The surface that this binder covers is a pair of neighbouring strands in the target, a nucleotidyltransferase domain-containing protein from Archaea, together with nearby helix and loop residues. The sequence shown may be one domain of the full protein.

Target sequence: MELEECGKLGRIQPEYVDLLREYCSAMERHFAGDLISICVFGSVARGESEPSSDIDVMVVAENLPQDAGERTRSTNYIHEALKKTDARARLKSLGRSTLISDIFLTPQEVQRHPPILIDMVEDAVILYDRGGFIRKVLTNLKEKLEKMGARRISTKRGYLWILKPNIKPSEVVEV

The binder is a minibinder of 76 residues, and it is the first parent sequence.

Starting binder sequence: MSFLLVLRLRRRRTPRRLREAPVVTVDSEEALERAVAILDSDDFDFDSADDAADEIARELGIKYFRAGDGRYEAPQ

Backbone model:
Amino acid sequence: MELEECGKLGRIQPEYVDLLREYCSAMERHFAGDLISICVFGSVARGESEPSSDIDVMVVAENLPQDAGERTRSTNYIHEALKKTDARARLKSLGRSTLISDIFLTPQEVQRHPPILIDMVEDAVILYDRGGFIRKVLTNLKEKLEKMGARRISTKRGYLWILKPNIKPSEVVEV
Amino acid sequence: MSFLLVLRLRRRRTPRRLREAPVVTVDSEEALERAVAILDSDDFDFDSADDAADEIARELGIKYFRAGDGRYEAPQ
């Protein structure tokens, strides 16, 4: 199994790189063969982080508990261990939040195309990707959105995605 | 002319509904511009995409729904 090299984190501001490497290594140890993908998204992935910005991460893995709270609880020890690393201390010394806000999805949940993936088609930075799973998902979703004429409008507080203009009553849009 | 809009907040807190997004249908370019203006406004400090959707719905006199997957249905 090969990890995405941290040198391929070029869009991510360099102060985050060491902490994200530690995070990926810990997740690889935790999930082992069940680990499918790890992506950074949000302001850190865009290179637009502010001092208070969370580090937004999506982890795709097999055999996750059904309950989302259990997914978080079962990996909390990783977050506790990361608090003790030099990488975390260096990021904190630069006045930046070290909070990793991670979400755990199964491959099946990802393939239902939850709306969080729409944020990721333009901005995600892939840290780990077994067999190209998430790269294929995001590439295919991006192509669908482009084909539909979907557009993103940036605002101060977020994005409005126009999925489809000229929508008719009761029309279904699938992405 | 109607537009199907999915709202995503740039700054986020870690809410339970991170996987879901509010979805709004607006029925004119003017309504779209008003929705954009609300998200750009300094008059509000939205804590979540749901708060933003509430304000847009209130201002435009419409309802919104949440999507949890890639299927988005326009209201009747």
């Amino acid at each position: 199994m090969e990890l995405e090299e941290c040198g391929k984190l070029g869009r991510i501001q360099p102060e985050y790189v060491d902490l994200l490497r530690e995070y990926c290594s810990a997740m690889e140890r935790h999930f082992a063969g069940d680990l499918i993908s790890i992506c950074v998204f949000g302001s850190v992935a865009r290179g637009e982080s502010e001092p208070s910005s969370d580090i937004d991460v999506m982890v795709v893995a097999e055999n996750l508990p059904q309950d989302a709270g259990e997914r978080t609880r079962s990996t909390n020890y990783i977050h506790e261990a990361l608090k003790k690393t030099d990488a975390r201390a260096r990021l904190k010394s630069l006045g930046r939040s070290t909070l990793i806000s991670d979400i755990f999805l199964t491959p099946q949940e990802v393939q239902r195309h939850p709306p969080i993936l729409i944020d990721m088609v333009e901005d995600a930075v892939i840290l780990y990707d077994r067999g190209g799973f998430i790269r294929k998902v995001l590439t295919n979703l991006k192509e669908k959105l482009e084909k539909m004429g979907a557009r993103r409008i940036s605002t101060k507080r977020g994005y409005l995605w126009i999925l489809k203009p000229n929508i008719k009553p009761s029309e279904v849009v699938e992405v | 002319m109607s537009f199907l809009l999915v709202l995503r907040l740039r700054r986020r807190r870690t809410p339970r509904r991170l996987r879901e997004a509010p979805v709004v249908t607006v029925d004119s370019e003017e309504a779209l511009e008003r929705a954009v203006a609300i998200l750009d406004s300094d008059d509000f400090d939205f804590d979540s995409a749901d708060d933003a959707a509430d304000e847009i719905a209130r201002e435009l006199g419409i309802k919104y729904f949440r999507a949890g997957d890639g299927r988005y249905e326009a209201p009747q």

The target's strands run from Tyr159 to Pro165 and from Ser170 to Glu174. The binder's first strand pairs with the former and its last strand with the latter, backbone to backbone. Greasy target residues, among them Leu160, Ile162, Leu163 and Val173, lie under the binder's leucines, while Arg112, Asp119 and Glu174 offer charge around them. Every structure and every outcome below is computed; no laboratory measurement of binding supports them.

The first step is p.Ser2Gly/p.Arg71Ala. Binding by this variant is predicted to trail that of the parent sequence, which is kept. Binder Ser2, in the N-terminal loop, pairs through its backbone with target Asn166 and Ile167, and Gly2 does the same. Arg71, on the last strand, lies against target Val172 and Glu174 and forms a salt bridge with Glu174; Ala71 is left with only loose contact there. Losing that charge pairing is a likely reason, though the two mutations are not separated.

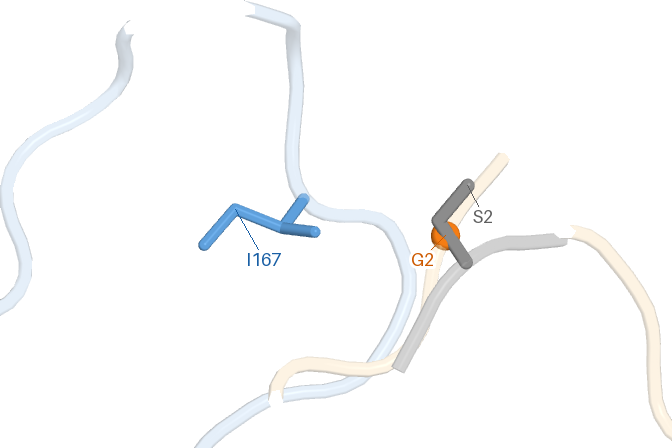
Close-up of p.Ser2Gly beside target Ile167, with the old side chain in gray, the new one in orange and the target's residue in blue. In every panel, a dashed line is a polar contact in that particular model; a bond that most other predictions lack is treated as absent in the text.

The next step gives the binder p.Arg8Ala/p.Arg19Tyr, which is predicted to match the parent sequence in binding the target; the parent stays. Arg8, on the first strand, has a salt bridge with target Asp119. Ala8 loses it but keeps the backbone pairing with Tyr159. Arg19, on the first helix, pairs with target Glu109 but also sits near target Arg71, a like charge. Tyr19 gives up Glu109, still touches Leu105 and hydrogen-bonds to Arg71. Relief from the like charge may offset some of what is lost.

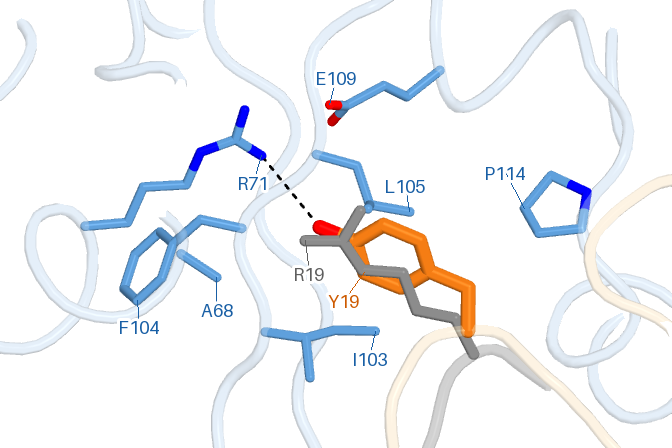
Close-up of p.Arg19Tyr among target residues Arg71, Ile103, Leu105 and Glu109.

In the following step, p.Val36Ile/p.Pro75Tyr appears inconsequential for predicted binding, and the parent sequence is unchanged. Val36, on the second helix, rests on target Ile153, and so does Ile36, another greasy side chain. Pro75, next to last in the chain, pairs through its backbone with target Ser170, whereas Tyr75 makes no lasting contact. Binder Tyr72 meanwhile reaches target Pro115. That gain may help to cover the loss at the chain's end.

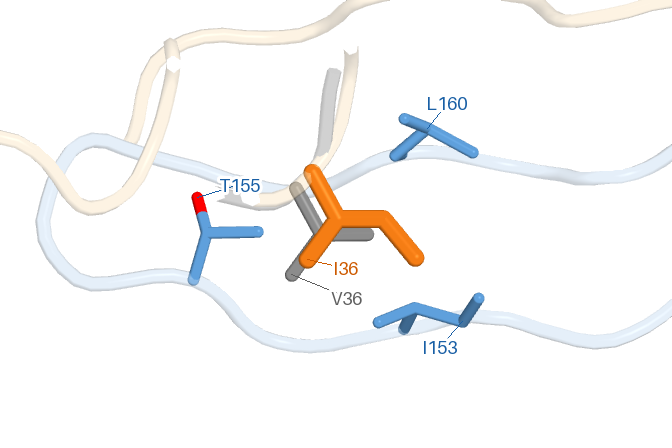
Close-up of p.Val36Ile near target residues Ile153, Thr155 and Leu160.

Next comes p.Arg12Ile/p.Arg71Leu. Regarding the target, this variant is predicted to be a much worse binder than the parent sequence, which is retained. Arg12 is only loosely near target Asp54, and Ile12 has no steady partner. Leu71 still touches Glu174 but loses both Val172 and the salt bridge. Binder Arg19 also leaves target Ile103 and Leu105 and shifts onto Glu109. An uncharged side chain cannot answer Glu174's charge, which probably contributes, as it may have with Ala71.

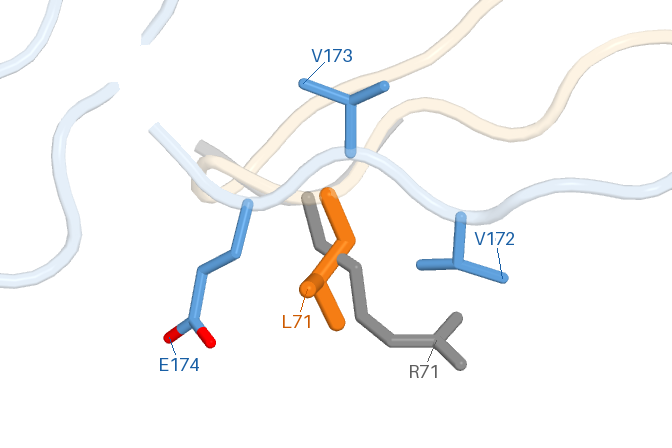
Close-up of p.Arg71Leu beside target residues Val172, Val173 and Glu174.

The step after that is p.Arg19Leu/p.Asp40Asn. Its predicted consequence is strengthened binding, and the variant becomes the new parent sequence. Leu19 gives up the salt bridge with target Glu109 and the contact with Ile103, keeps Leu105, and removes the like charge beside target Arg71. Asn40, on the second helix, does what Asp40 did: it rests on target Thr155 and hydrogen-bonds to the backbone of Lys156. Elsewhere, binder Arg8 now touches target Pro115 and Trp161, and Leu9 touches Gly158. Less repulsion at position 19 is a plausible factor, but the mutations arrive together.

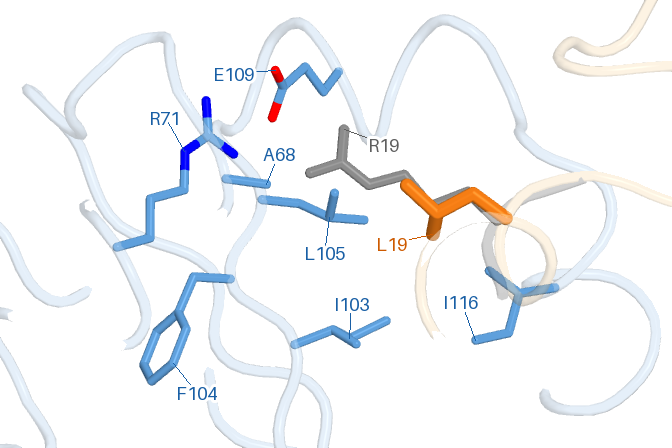
Close-up of p.Arg19Leu among target residues Arg71, Ile103, Leu105 and Glu109.

It is the p.Leu9Trp/p.Arg11Asp variant whose binding is assessed next, and that binding is predicted to be weaker than that of the parent sequence, which remains in place. Leu9, at the end of the first strand, lies on target Arg157 and Gly158; Trp9 keeps only Arg157. Arg11, in the loop that follows, has salt bridges with target Asp54 and Asp56, and Asp11 has no steady contact. New contacts from binder Leu18 to target Ile116 and from Tyr72 to Val175 do not make up the difference. The bulk of tryptophan may suit this spot poorly, but the contacts do not settle which mutation matters.

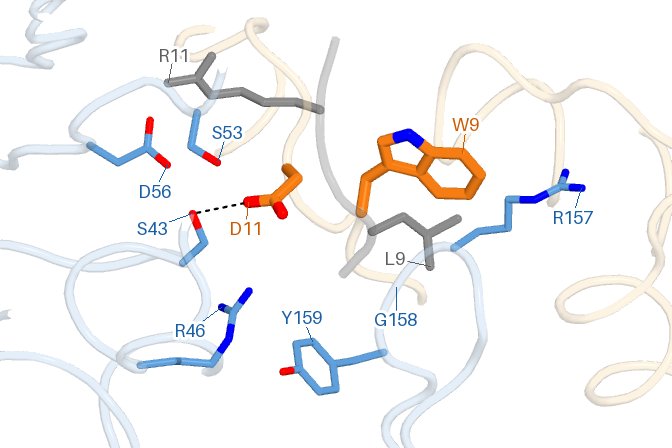
Close-up of p.Leu9Trp/p.Arg11Asp near target residues Asp56, Arg157 and Gly158.

In the next step, binding by the p.Met1Leu/p.Arg10Leu variant is predicted to trail that of the parent sequence, and the parent is kept. Leu1 rests on target Asn166 just as Met1 does. Arg10 hydrogen-bonds through its side chain to the backbone of target Lys156 and lies along Arg157 and Gly158. Leu10 keeps the backbone pairing with Arg157 and some contact with it, but loses the rest. A greasy side chain cannot replace that polar contact, a likely part of the cost.

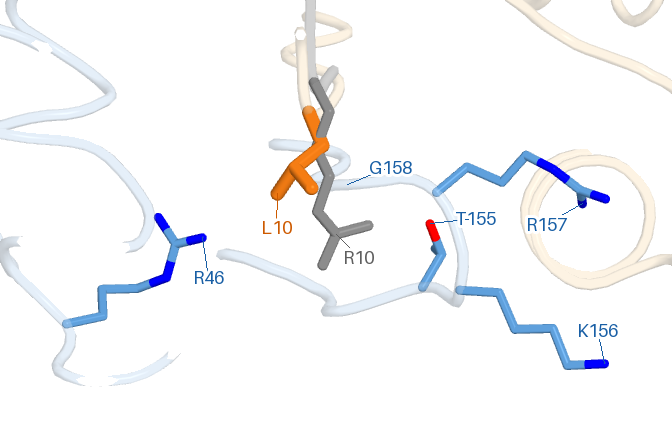
Close-up of p.Arg10Leu near target residues Lys156, Arg157 and Gly158.

The binder now carries p.Leu4Asp/p.Asn40Lys, which is predicted to underperform the parent sequence by a wide margin; the parent stays. Leu4, on the first strand, is buried against target Leu163, Ile167 and Val173 and pairs through its backbone with Leu163 and Lys164. Asp4 has only loose contacts. Lys40 likewise loses Thr155 and the hydrogen bond to Lys156. Binder Leu7, Leu9 and Arg10 each lose a contact too. A charge among greasy residues is a probable cause, although Lys40 may share the blame.

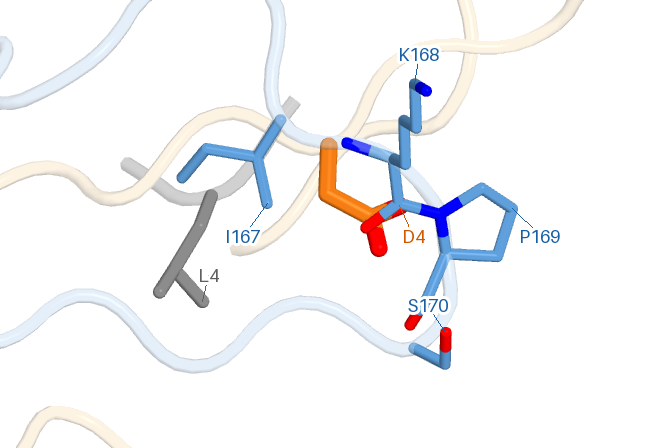
Close-up of p.Leu4Asp near target residues Ile167, Lys168, Pro169 and Ser170, with the old binder laid onto the new pose.

The step that follows, p.Ala21Asn/p.Asn40Asp, appears detrimental to predicted binding, and the parent sequence holds. Asn21, on the second strand, touches target Pro115 as Ala21 does, and Asp40, a return to the starting residue, keeps the contacts of Asn40. The changes appear elsewhere: binder Arg8 loses target Pro115 and Trp161, and Leu9 loses Gly158, while Tyr72 gains Val175. The contacts at the mutated positions do not explain the result.

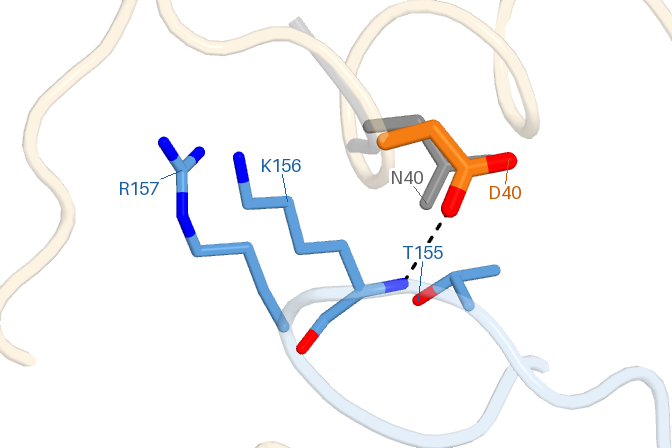
Close-up of p.Asn40Asp near target residues Thr155, Lys156 and Arg157.

Another step brings p.Leu4Arg/p.Tyr72Phe. Regarding the target, this variant is predicted to be a far worse binder than the parent sequence, which is retained. Arg4 still touches target Ile167 and hydrogen-bonds to the backbone of Glu171, but leaves Leu163 and Val173 uncovered. Phe72, on the last strand, keeps Leu163 and adds Pro115, Ile118 and Val175, yet loses the backbone pairing with Val173. Arg8 and Leu9 again lose their contacts with Pro115, Trp161 and Gly158. A charged side chain probably fits the greasy site at position 4 badly; the share due to Phe72 is unclear.

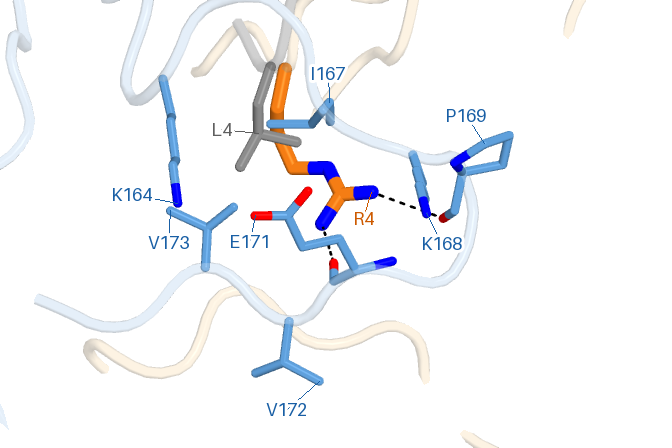
Close-up of p.Leu4Arg near target residues Ile167, Glu171 and Val173.

Next is p.Leu4Arg/p.Arg10Leu. Its predicted consequence is weakened binding, and the parent sequence is unchanged. Arg4 behaves much as before, now also hydrogen-bonding to the backbone of target Pro169. Leu10 touches Gly158 and Tyr159 but loses the backbone pairing with Arg157 and the hydrogen bond to Lys156. Extra contacts from Tyr72 to Pro115 and Val173 do not compensate. Both mutations replace a side chain with one of the opposite character, which may explain the drop.

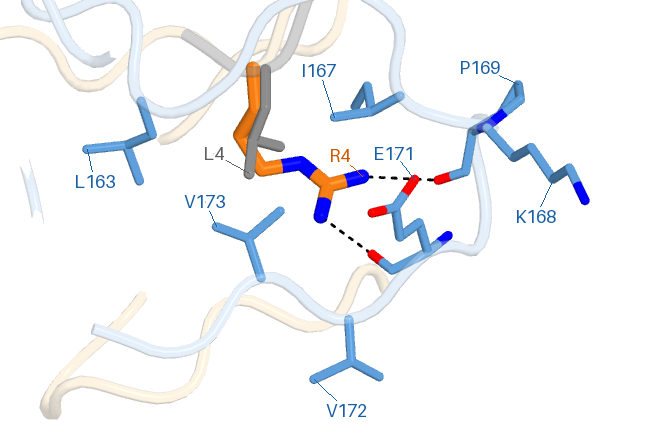
Close-up of p.Leu4Arg near target residues Leu163, Pro169, Glu171 and Val173.

It is the p.Asp69Ser/p.Glu73Gln variant that is assessed now, and its binding is predicted to be on par with that of the parent sequence, which stays. Asp69, in the loop before the last strand, has a salt bridge with target Arg112; Ser69 sits only loosely near it. Glu73 rests on target Val172, and Gln73 keeps that contact while adding Ser170. The salt bridge may be worth little here, or the gain at position 73 may cover it.

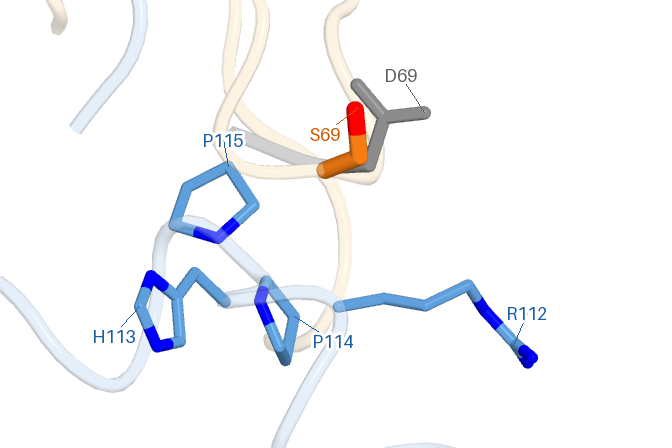
Close-up of p.Asp69Ser near target residues Arg112, His113, Pro114 and Pro115.

In the next step, binding by the p.Ser2Asn/p.Tyr72Val variant is predicted to trail that of the parent sequence by a large margin, so the parent is kept. Asn2 retains the backbone pairing and adds contact with target Ile167, including a hydrogen bond to its backbone. Val72 keeps its backbone pairing with Val173 but no longer covers Leu163. Binder Leu7, Arg8 and Leu9 also lose contacts with Leu160, Trp161 and Gly158. Valine is smaller than tyrosine and has no ring, a likely reason for the uncovered leucine.

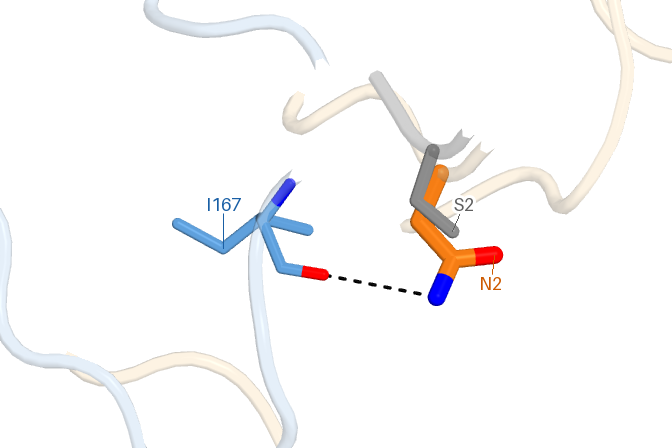
Close-up of p.Ser2Asn beside target Ile167.

The following step gives the binder p.Arg11Asp/p.Pro15Arg, which is predicted to outperform the parent sequence in binding the target, and it becomes the new parent. Asp11 gives up the salt bridges with target Asp54 and Asp56 and gains no steady contact. Pro15, on the first helix, touches nothing, and Arg15 comes only loosely near target Ser101. Elsewhere, Arg8 hydrogen-bonds to the backbone of Pro115 and Tyr72 reaches Val175. These modest changes do not clearly explain the gain.

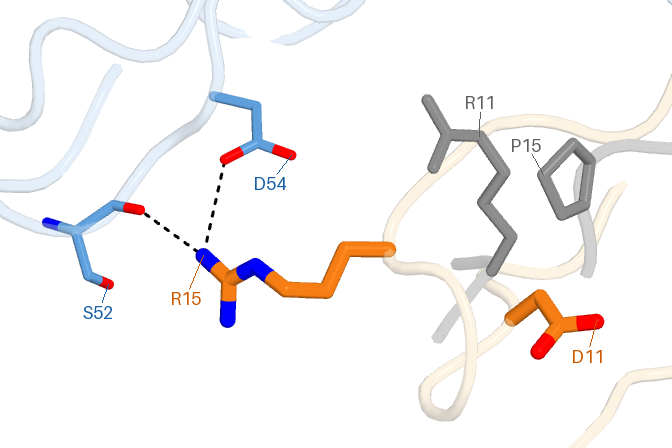
Close-up of p.Arg11Asp/p.Pro15Arg near target residues Ser52 and Asp54, with the old binder laid onto the new pose.

The next step, p.Ala21Gln/p.Phe44Tyr, appears detrimental to predicted binding, and the parent sequence remains. Gln21 still touches target Pro115, and Tyr44, in the loop after the second helix, keeps the backbone hydrogen bond to Arg157 that Phe44 makes. Arg10 gains polar contacts with Glu48, Ser154 and Thr155, but Arg8 lets go of Pro115 and Trp161, as it does with Asn21. A larger polar side chain at position 21 may crowd this area.

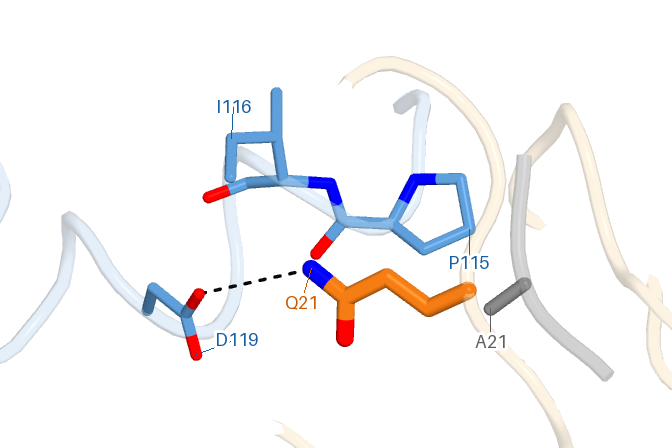
Close-up of p.Ala21Gln near target residues Pro115, Ile116 and Asp119.

Then comes p.Leu32Asp/p.Glu73Tyr. Regarding the target, this variant is predicted to be a far worse binder than the parent sequence, which is retained. Leu32, on the second helix, rests on target Ile162. Asp32 still touches it and gains a salt bridge with Arg151. Tyr73 keeps the contact with Val172. Arg8 loses its hydrogen bond to Pro115 and its contact with Trp161. A charge placed against isoleucine probably costs more than the new salt bridge returns, though Tyr73 cannot be excluded.

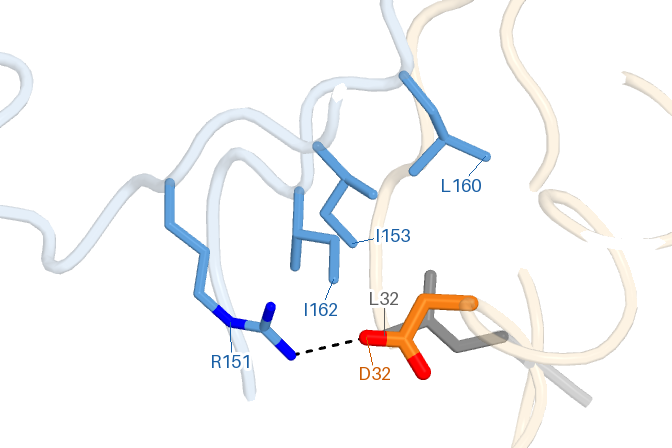
Close-up of p.Leu32Asp near target residues Arg151, Leu160 and Ile162, with the old binder laid onto the new pose.

The next step is p.Arg15Val/p.Glu73Trp. Its predicted consequence is weakened binding, and the parent sequence stands. Val15 rests on target Ile103, a contact Arg15 lacks, and Leu19 gains Pro114. Trp73 still touches Val172, but its neighbour Ala74 loses the backbone pairing with Glu171. That loss may matter; the contacts do not show which mutation is responsible.

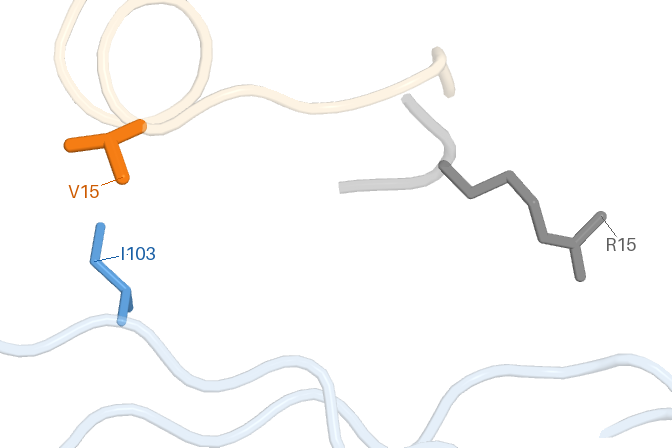
Close-up of p.Arg15Val beside target Ile103, with the old binder laid onto the new pose.

It is the p.Leu18Ala/p.Phe44Tyr variant that is assessed in this step, and its binding is predicted to be stronger than that of the parent sequence, which it replaces. Leu18, on the first helix, is only loosely near target Ile116; Ala18 rests on it and pairs with its backbone. Tyr44 again keeps the backbone hydrogen bond to Arg157. Thr14 now hydrogen-bonds to Ser101 and Arg15 touches Ala68, while Leu19 loses Leu105 and Gly70 loses its pairing with Arg112. The smaller alanine may allow the closer approach to Ile116.

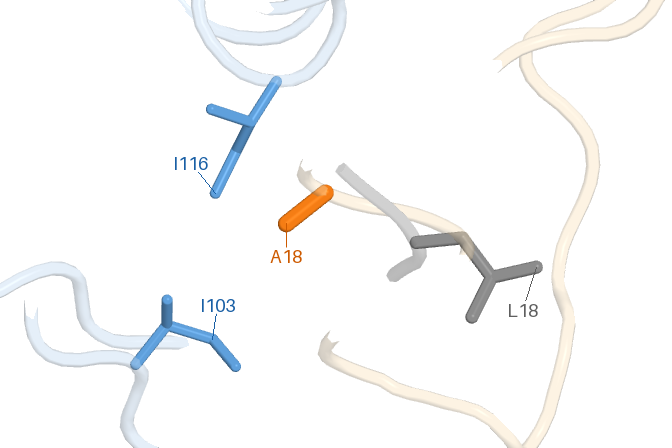
Close-up of p.Leu18Ala near target residues Ile103 and Ile116.

This last variant is the overall best, predicted to bind far better than the starting binder. It carries p.Arg11Asp, p.Pro15Arg, p.Leu18Ala, p.Arg19Leu, p.Asp40Asn and p.Phe44Tyr.

Final binder sequence: MSFLLVLRLRDRRTRRRALEAPVVTVDSEEALERAVAILNSDDYDFDSADDAADEIARELGIKYFRAGDGRYEAPQ

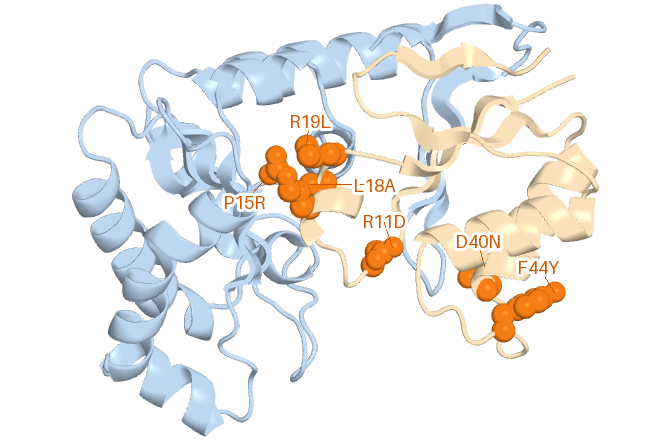
The whole final complex, with the target in pale blue, the binder in pale orange and the side chains that differ from the start as orange spheres.

What the predictions favor for this target is a binder whose outer strands pair with both target strands and whose greasy side chains stay greasy. Position 4 wants leucine over Leu163, Ile167 and Val173: aspartate and arginine there appear only in weaker variants. Position 32 likewise seems to want leucine against Ile162. Position 72 favors tyrosine, since phenylalanine and valine both come with large losses. Arginine suits position 71, facing Glu174, and position 10, reaching the backbone of Lys156. Position 21, against Pro115, favors a small alanine over asparagine or glutamine. All these mutations were tried alongside others, so each lesson is a tendency rather than a proof.

Other positions are more forgiving. Position 19 does not need arginine near target Arg71, and position 18 may gain from being small beside Ile116. Asparagine at position 40 appears in the better designs, while lysine there accompanies a large loss. Positions 36, 69 and 75 accept the changes tried, at least in those pairings. The benefit linked to positions 11 and 15 remains unexplained. The main things to avoid are charge in the greasy centre, loss of the arginine facing Glu174, and bulky polar side chains against Pro115.